# Reading an antibody interface with NapD

NapD is a small bacterial chaperone that assists the maturation of periplasmic nitrate reductase. The site in question is mostly the face of a β-sheet, bordered by loops and a helix, with both hydrophobic and charged side chains exposed.

Target sequence: MPIFSYLAIPEKNAVDEMCAELEATPHCEVITADKKEVVILVTDTPDNDTEEKLQQQLKNIKSLQSLSMTFGHADEELTREAQG

Starting antibody Fv: VH: EVQLQESGPSLVKPSQTLSLTCSVTGDSITKRFWSWIRKFPGNKLEYMGYISPKGKTLYHPSLKSRISITRDTSKNQYYLQLNSVTTEDTATYYCARDLLEYWGQGTSVTVSS VL: DIVLTQSPATLSVTPGDSVSLSCRASQSIIELLHWYQQKSHESPRLLIKYGSDLASGIPSRFSGSGSGTDFTLSINSVETEDFGMYFCQQFFSLPYTFGGGTKLEIK

Predicted starting complex, target first:
């Protein structure tokens, strides 16, 4: 089960739109801070094929400026670092 | 105001399973990330893992063979199970929310024969 | 895992002194760091959010600074209720990690 976390940076003035799109995306959950635009995206997919498809889907979110992977955990081997 | 309260046995024998409950009031456990943290004698803190709004779990690598975090949404509670405990699991156990801004009061667990 | 190194391990002071506690991260965590106070038999109390933001209900004698790898908690004019343990915690990367703590004690 690949699990990754990211610091998600929205496009200008698009934090609410980005969070809504991320939360609507399968296998994605966000943690948002109170008063800061700190958005942490956690992805949890059933297999590597689904993770790869999710990565391509995330790149198509227009309100999302960038994702910086902060943690990568794939299946039982777990710590294969994502290419950053 | 959200409140978290840990409960469970204070003494567990080696090789048994430690089972703890976190009762949450003032917030829904289906809306947030909920974590377990423990503090060892000597003041070392260890993040153990979480359960997410969608029920997905993440565990600290050193614990993943022995740990289970589950929840009961109808009781607004979530749980820690730690299998095959040893005296090195003696600690105060805390539940916490999201980025760890709210903590329970903690419950002290001793693993001893 | 990101290692947080706190120094000093123990700091002995007289009430009224001003002090600084250090937390250094093994890699950049930007500003994604919390500071906690923990007194005996209590749960951690959030003092500083995001490296520098004072948490609700915390006296203004507490302040935080730093970003990247080097963070400082400052207490201006220590009061008797301030003695206890202080921890830093990073939330840049899962699993979250904590510093080893600084014990602030009366001289």
């Amino acid at each position: 089960m690949p699990i990754f976390s990211y610091l998600a940076i929205p496009e200008k003035n698009a934090v609410d739109e980005m969070c809504a799109e991320l939360e609507a995306t399968p296998h994605c959950e966000v943690i948002t801070a109170d008063k800061k635009e700190v958005v942490i995206l956690v992805t949890d997919t059933p297999d590597n094929d689904t993770e790869e498809k999710l990565q391509q889907q995330l790149k198509n979110i227009k309100s999302l400026q960038s994702l910086s992977m902060t943690f990568g955990h794939a299946d039982e081997e777990l710590t294969r670092e994502a290419q950053g | 105001e959200v409140q978290l309260q840990e409960s469970g046995p204070s003494l567990v024998k080696p090789s048994q399973t430690l089972s703890l409950t976190c009762s949450v009031t003032g917030d829904s456990i289906t809306k947030r990330f909920w974590s377990w943290i423990r503090k060892f004698p000597g003041n070392k803190l260890e993040y153990m893992g979480y359960i997410s709004p969608k029920g997905k779990t993440l565990y600290h690598p050193s614990l993943k063979s022995r740990i289970s975090i589950t929840r009961d949404t109808s009781k607004n509670q979530y749980y820690l199970q730690l299998n095959s405990v040893t005296t090195e699991d003696t600690a105060t156990y805390y539940c916490a929310r999201d980025l760890l801004e709210y903590w329970g009061q903690g419950t002290s667990v001793t693993v001893s024969s | 895992d990101i290692v947080l190194t706190q120094s000093p391990a123990t700091l002995s002071v007289t009430p009224g002194d001003s002090v600084s506690l250090s937390c250094r991260a093994s890699q950049s965590i930007i500003e994604l760091l919390h500071w906690y106070q923990q007194k005996s038999h209590e749960s951690p109390r959030l003092l500083i959010k995001y490296g520098s933001d004072l948490a609700s209900g915390i006296p203004s004698r507490f302040s935080g600074s730093g970003s990247g790898t080097d963070f400082t908690l400052s207490i201006n004019s220590v009061e008797t209720e301030d003695f206890g343990m202080y921890f830093c915690q990073q939330f840049f990367s899962l699993p979250y990690t904590f510093g080893g703590g600084t014990k602030l004690e009366i001289k």

Antibody residues carry H: or L: for the heavy or light chain and are numbered sequentially along each; NapD residues have no prefix. All structures and binding changes here are computed rather than measured, and may be mistaken.

At the outset, H:F33 and CDR-H3 lie against I31, while CDR-H2 hydrogen-bonds to E29. The light chain covers V38, forms salt bridges with D34 and K36, and reaches T70 through CDR-L3. This is our first working design.

## H:L99D

With H:L99D, computed binding drops sharply. The leucine, in CDR-H3, rests against I31, and the mutant cannot be placed reliably on NapD. Aspartate probably both removes a hydrophobic contact and puts a charge where it is costly to bury. The leucine stays.

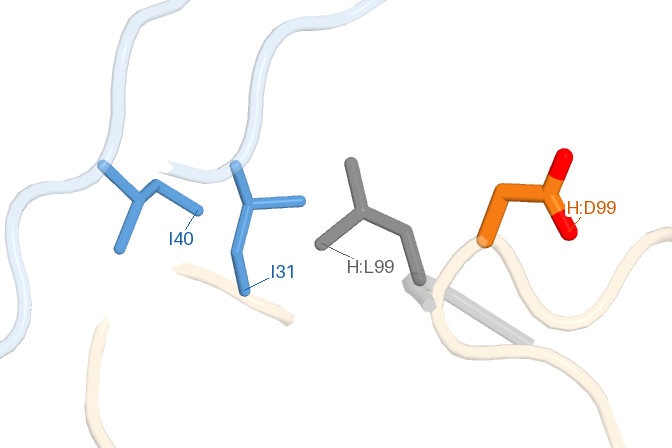
H:L99D is overlaid on the earlier pose, with the old side chain gray, the new one orange, and NapD's I31 and I40 blue. Throughout, dashed lines are the polar contacts of just the one model drawn; the text goes by what most predictions agree on, which may be fewer bonds.

## H:S52Y/L:F92L

The pair H:S52Y/L:F92L makes the modelled interaction much weaker. H:S52 originally hydrogen-bonds to E29, while L:F92 lies against T70 and bonds to it through the backbone. No dependable structure emerges for the mutant. Tyrosine may crowd CDR-H2, or leucine may cover T70 poorly, but we cannot separate the two, and neither is kept.

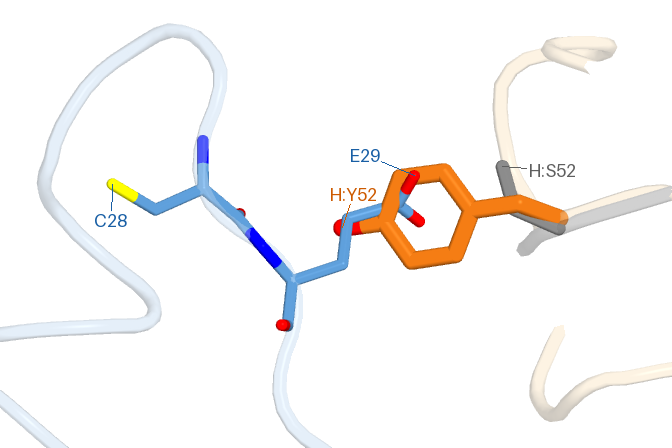
H:S52Y is superimposed on the earlier pose beside C28 and E29.

## H:F33Y

H:F33Y sends computed binding far down. This CDR-H1 phenylalanine sits among E29, I31 and V42, and one added hydroxyl leaves the binding mode uncertain. My reading is that the hydroxyl finds neither room nor a hydrogen-bond partner. We keep phenylalanine.

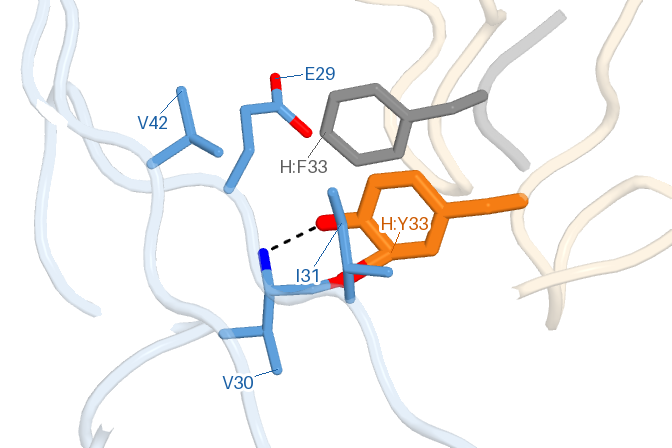
H:F33Y is shown with E29, V30, I31 and V42.

## H:S52A

After H:S52A, computed binding is essentially unchanged. Alanine gives up serine's hydrogen bond to E29 but still touches that residue, and H:P53 now settles against it too. The bond appears dispensable, perhaps because the new packing compensates. With nothing gained, the working design retains serine.

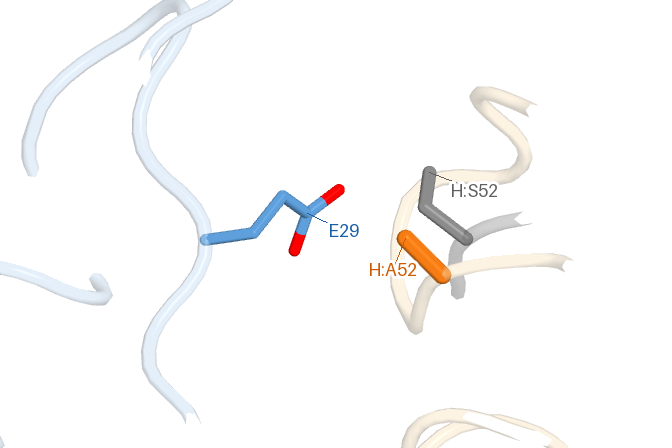
H:S52A appears next to E29.

## H:P53L

The modelled interaction weakens greatly with H:P53L. This CDR-H2 proline only grazes E29, so lost contacts explain little, and the mutant has no trustworthy placement. A bulky hydrophobic side chain may be ill suited to this polar edge of the site. The swap is dropped.

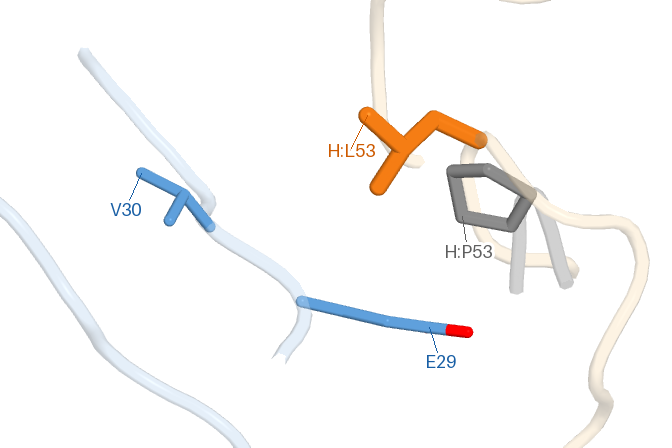
H:P53L is drawn with E29 and V30.

## H:F33L

H:F33L lowers computed binding by a wide margin and yields no well-defined complex. Leucine is still hydrophobic, but presumably cannot reproduce the ring's broad contact with E29, I31 and V42. Together with the tyrosine result, this suggests a close fit for phenylalanine, which remains.

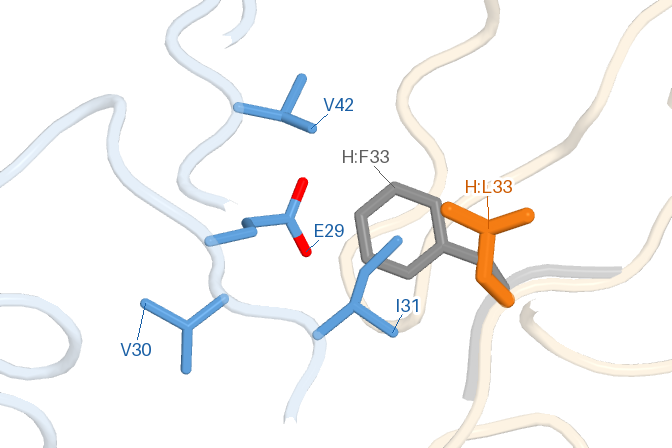
H:F33L is laid onto the earlier pose among E29, V30, I31 and V42.

## L:L94K

With L:L94K, the modelled interaction becomes far weaker. The CDR-L3 leucine makes only glancing contact with S5, V42 and F71, yet the mutant cannot be positioned with confidence. Those largely nonpolar surroundings probably offer little to compensate a lysine's charge. Leucine is retained.

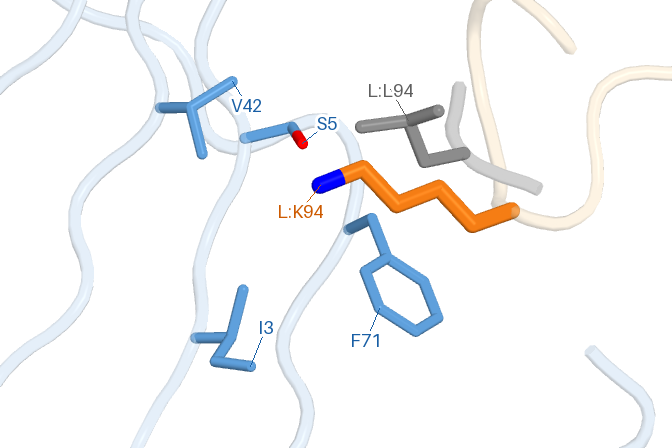
L:L94K is shown near I3, S5, V42 and F71.

## L:S93Y

With L:S93Y, computed binding goes up. Serine's hydrogen bond to the T70 backbone gives way to a ring lying against T70 and F71, and the added packing plausibly outweighs the lost bond.

Elsewhere, salt bridges form from H:R32 to D34 and from L:K49 to E37, H:L99 meets T32, and H:F33 loses touch with V42, so the gain need not be purely local. This mutant becomes the working design.

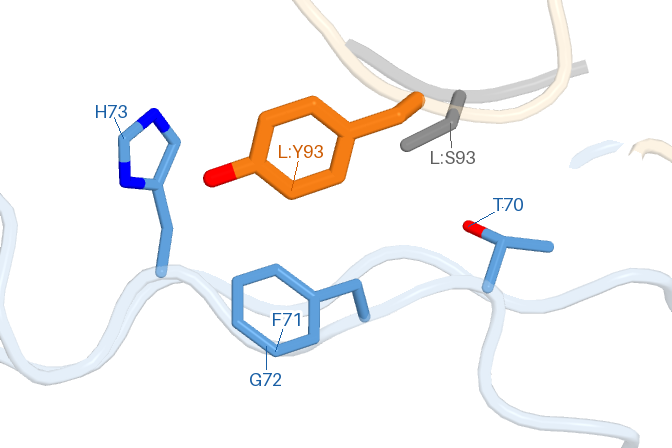
L:S93Y is drawn alongside T70, F71, G72 and H73.

## H:Y102G

Computed binding falls steeply for H:Y102G, with no reliable structure to inspect. The tyrosine, at the end of CDR-H3, only brushes D34, which hardly accounts for the loss. Glycine may loosen the loop or remove internal support. We keep tyrosine.

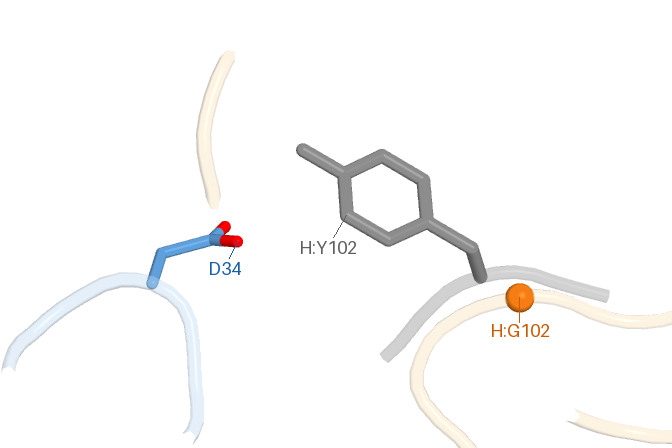
H:Y102G appears with D34.

## H:P53K

H:P53K makes the modelled interaction stronger. Where proline scarcely reached E29, lysine forms a salt bridge with E23 on the helix and a hydrogen bond to the V30 backbone. Its own backbone, now carrying the amide hydrogen that proline lacks, bonds to E29. Leucine also has that hydrogen but fared badly in the starting design, so the long, charged side chain probably matters.

H:F33 trades contact with V30 for V42, and H:L58 meets I3, while H:L99 leaves T32 and L:Y50 loses a hydrogen bond to E37. The swap joins L:S93Y in the working design.

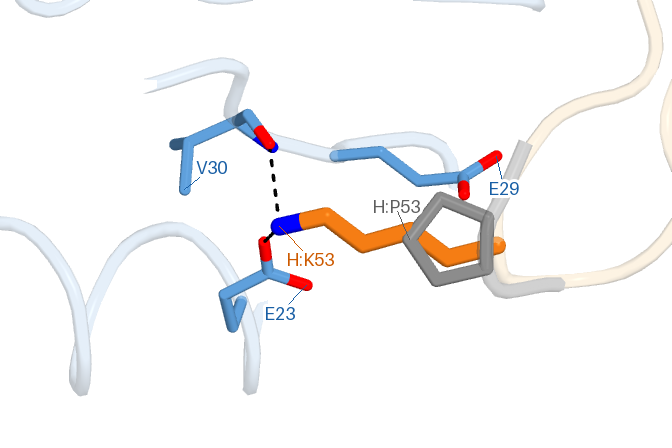
H:P53K is shown with E23, E29 and V30.

## H:Y50I/H:Y102F

For H:Y50I/H:Y102F, the modelled interaction is much weaker, and the complex is poorly determined. H:Y50 has only marginal contact with I3 and V42, as H:Y102 does with D34, so the contacts offer no clear explanation. Either tyrosine might support the antibody's own loops, but the pair does not tell us which. Both stay.

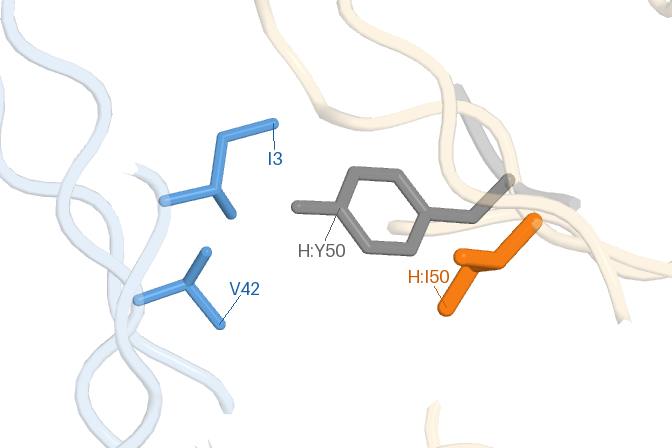
H:Y50I is drawn near I3 and V42.

## H:F33Y/H:L99D

Combining H:F33Y/H:L99D drives computed binding far below that of the working design, with no credible placement. H:F33 contacts E29, I31 and V42, and H:L99 now covers both I31 and I40. Each swap was damaging alone in the starting design, and this hydrophobic patch still seems intolerant of added polarity. Neither is adopted.

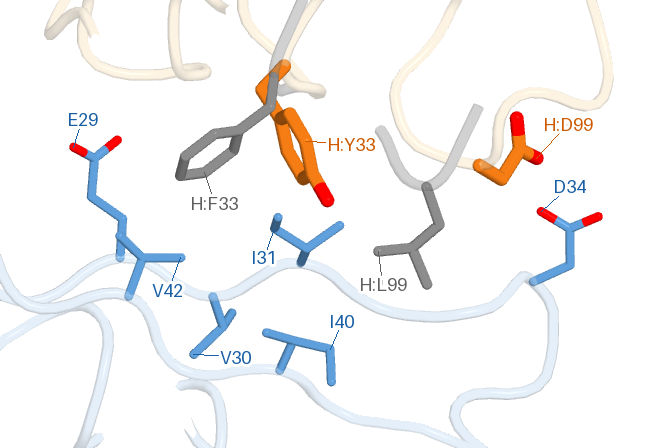
H:F33Y/H:L99D is overlaid on the earlier pose with E29, V30, I31, D34, I40 and V42.

## L:F92Y/L:P95L

Under L:F92Y/L:P95L, computed binding rises. L:Y92 preserves the packing and backbone hydrogen bond at T70, though a backbone bond to S5 disappears. L:L95 lies against F71, whereas proline only skimmed H73. That new hydrophobic contact is an attractive explanation, but neither swap is tested alone.

Around D34, L:K49 replaces H:R97 as a salt-bridge partner, and a close approach by the like-charged H:E101 is relieved. H:L58 loses contact with I3. Both swaps enter the working design.

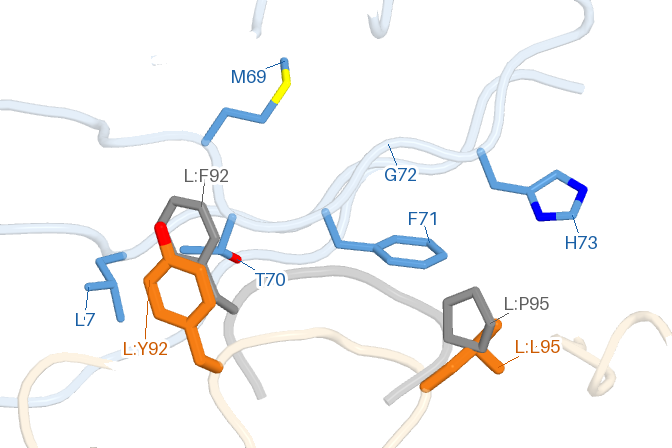
L:F92Y/L:P95L is shown with L7 and the stretch from M69 to H73.

## H:K53Q

H:K53Q weakens the modelled interaction. Glutamine preserves the hydrogen bonds to E29 and V30 and rests against E29, but the salt bridge to E23 is gone. This is our best evidence that the positive charge contributes something beyond hydrogen bonding. Lysine stays.

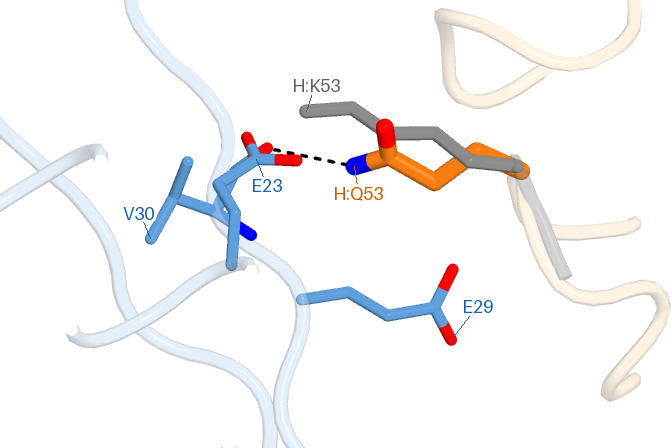
H:K53Q appears beside E23, E29 and V30.

## L:Y92F/L:L95W

With L:Y92F/L:L95W, computed binding holds about level. L:F92 makes the same contacts with T70 as tyrosine, and L:W95 takes leucine's place against F71. The antibody shifts, gaining salt bridges from H:R97 to D34 and L:K49 to E37, plus contact between L:Y50 and E37. In exchange, H:K56 leaves D44, H:L99 leaves I40 and L:L32 leaves L7. These changes may roughly cancel, and the working design stands.

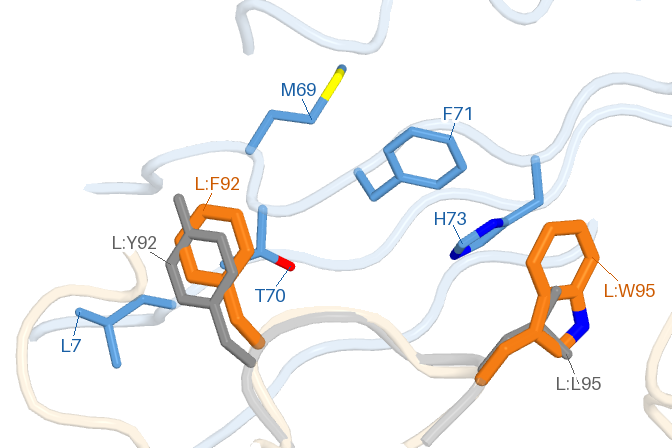
L:Y92F/L:L95W is drawn with L7, M69, T70, F71 and H73.

## The design carrying H:P53K/L:F92Y/L:S93Y/L:P95L

The best design overall carries these four swaps. Its modelled interaction is far stronger than that of the starting antibody, and its interface is predicted with confidence.

Final sequence: VH: EVQLQESGPSLVKPSQTLSLTCSVTGDSITKRFWSWIRKFPGNKLEYMGYISKKGKTLYHPSLKSRISITRDTSKNQYYLQLNSVTTEDTATYYCARDLLEYWGQGTSVTVSS VL: DIVLTQSPATLSVTPGDSVSLSCRASQSIIELLHWYQQKSHESPRLLIKYGSDLASGIPSRFSGSGSGTDFTLSINSVETEDFGMYFCQQFYYLLYTFGGGTKLEIK

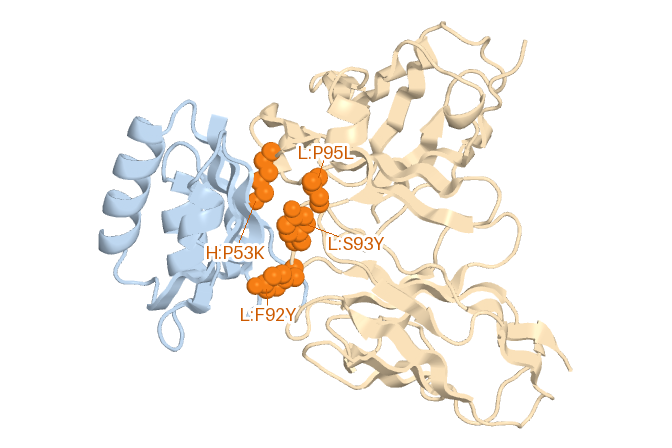
The final complex shows NapD in pale blue and the antibody in pale orange, with the changed side chains as orange spheres.

## What NapD wants from a binder

The predictions favor closely fitted hydrophobic cover for I31, I40 and V42, supplied by H:F33 and H:L99. Beside that patch, they favor a polar CDR-H2, with H:K53 reaching the charge of E23 and joining H:K54 in hydrogen bonds along C28 to V30. A small residue, serine or alanine, suffices at H:52.

Around T70 and F71, the preference is for a substantial aromatic and hydrophobic surface on CDR-L3: an aromatic ring at L:92, tyrosine at L:93, leucine at L:94, and leucine or tryptophan at L:95. The choices at L:92 and L:95 rest on paired swaps only.

The models argue against charge at H:99 or L:94, tyrosine or leucine at H:33, and leucine at H:53. They also caution against stripping back residues such as H:Y102, which can matter greatly to computed binding while hardly touching NapD.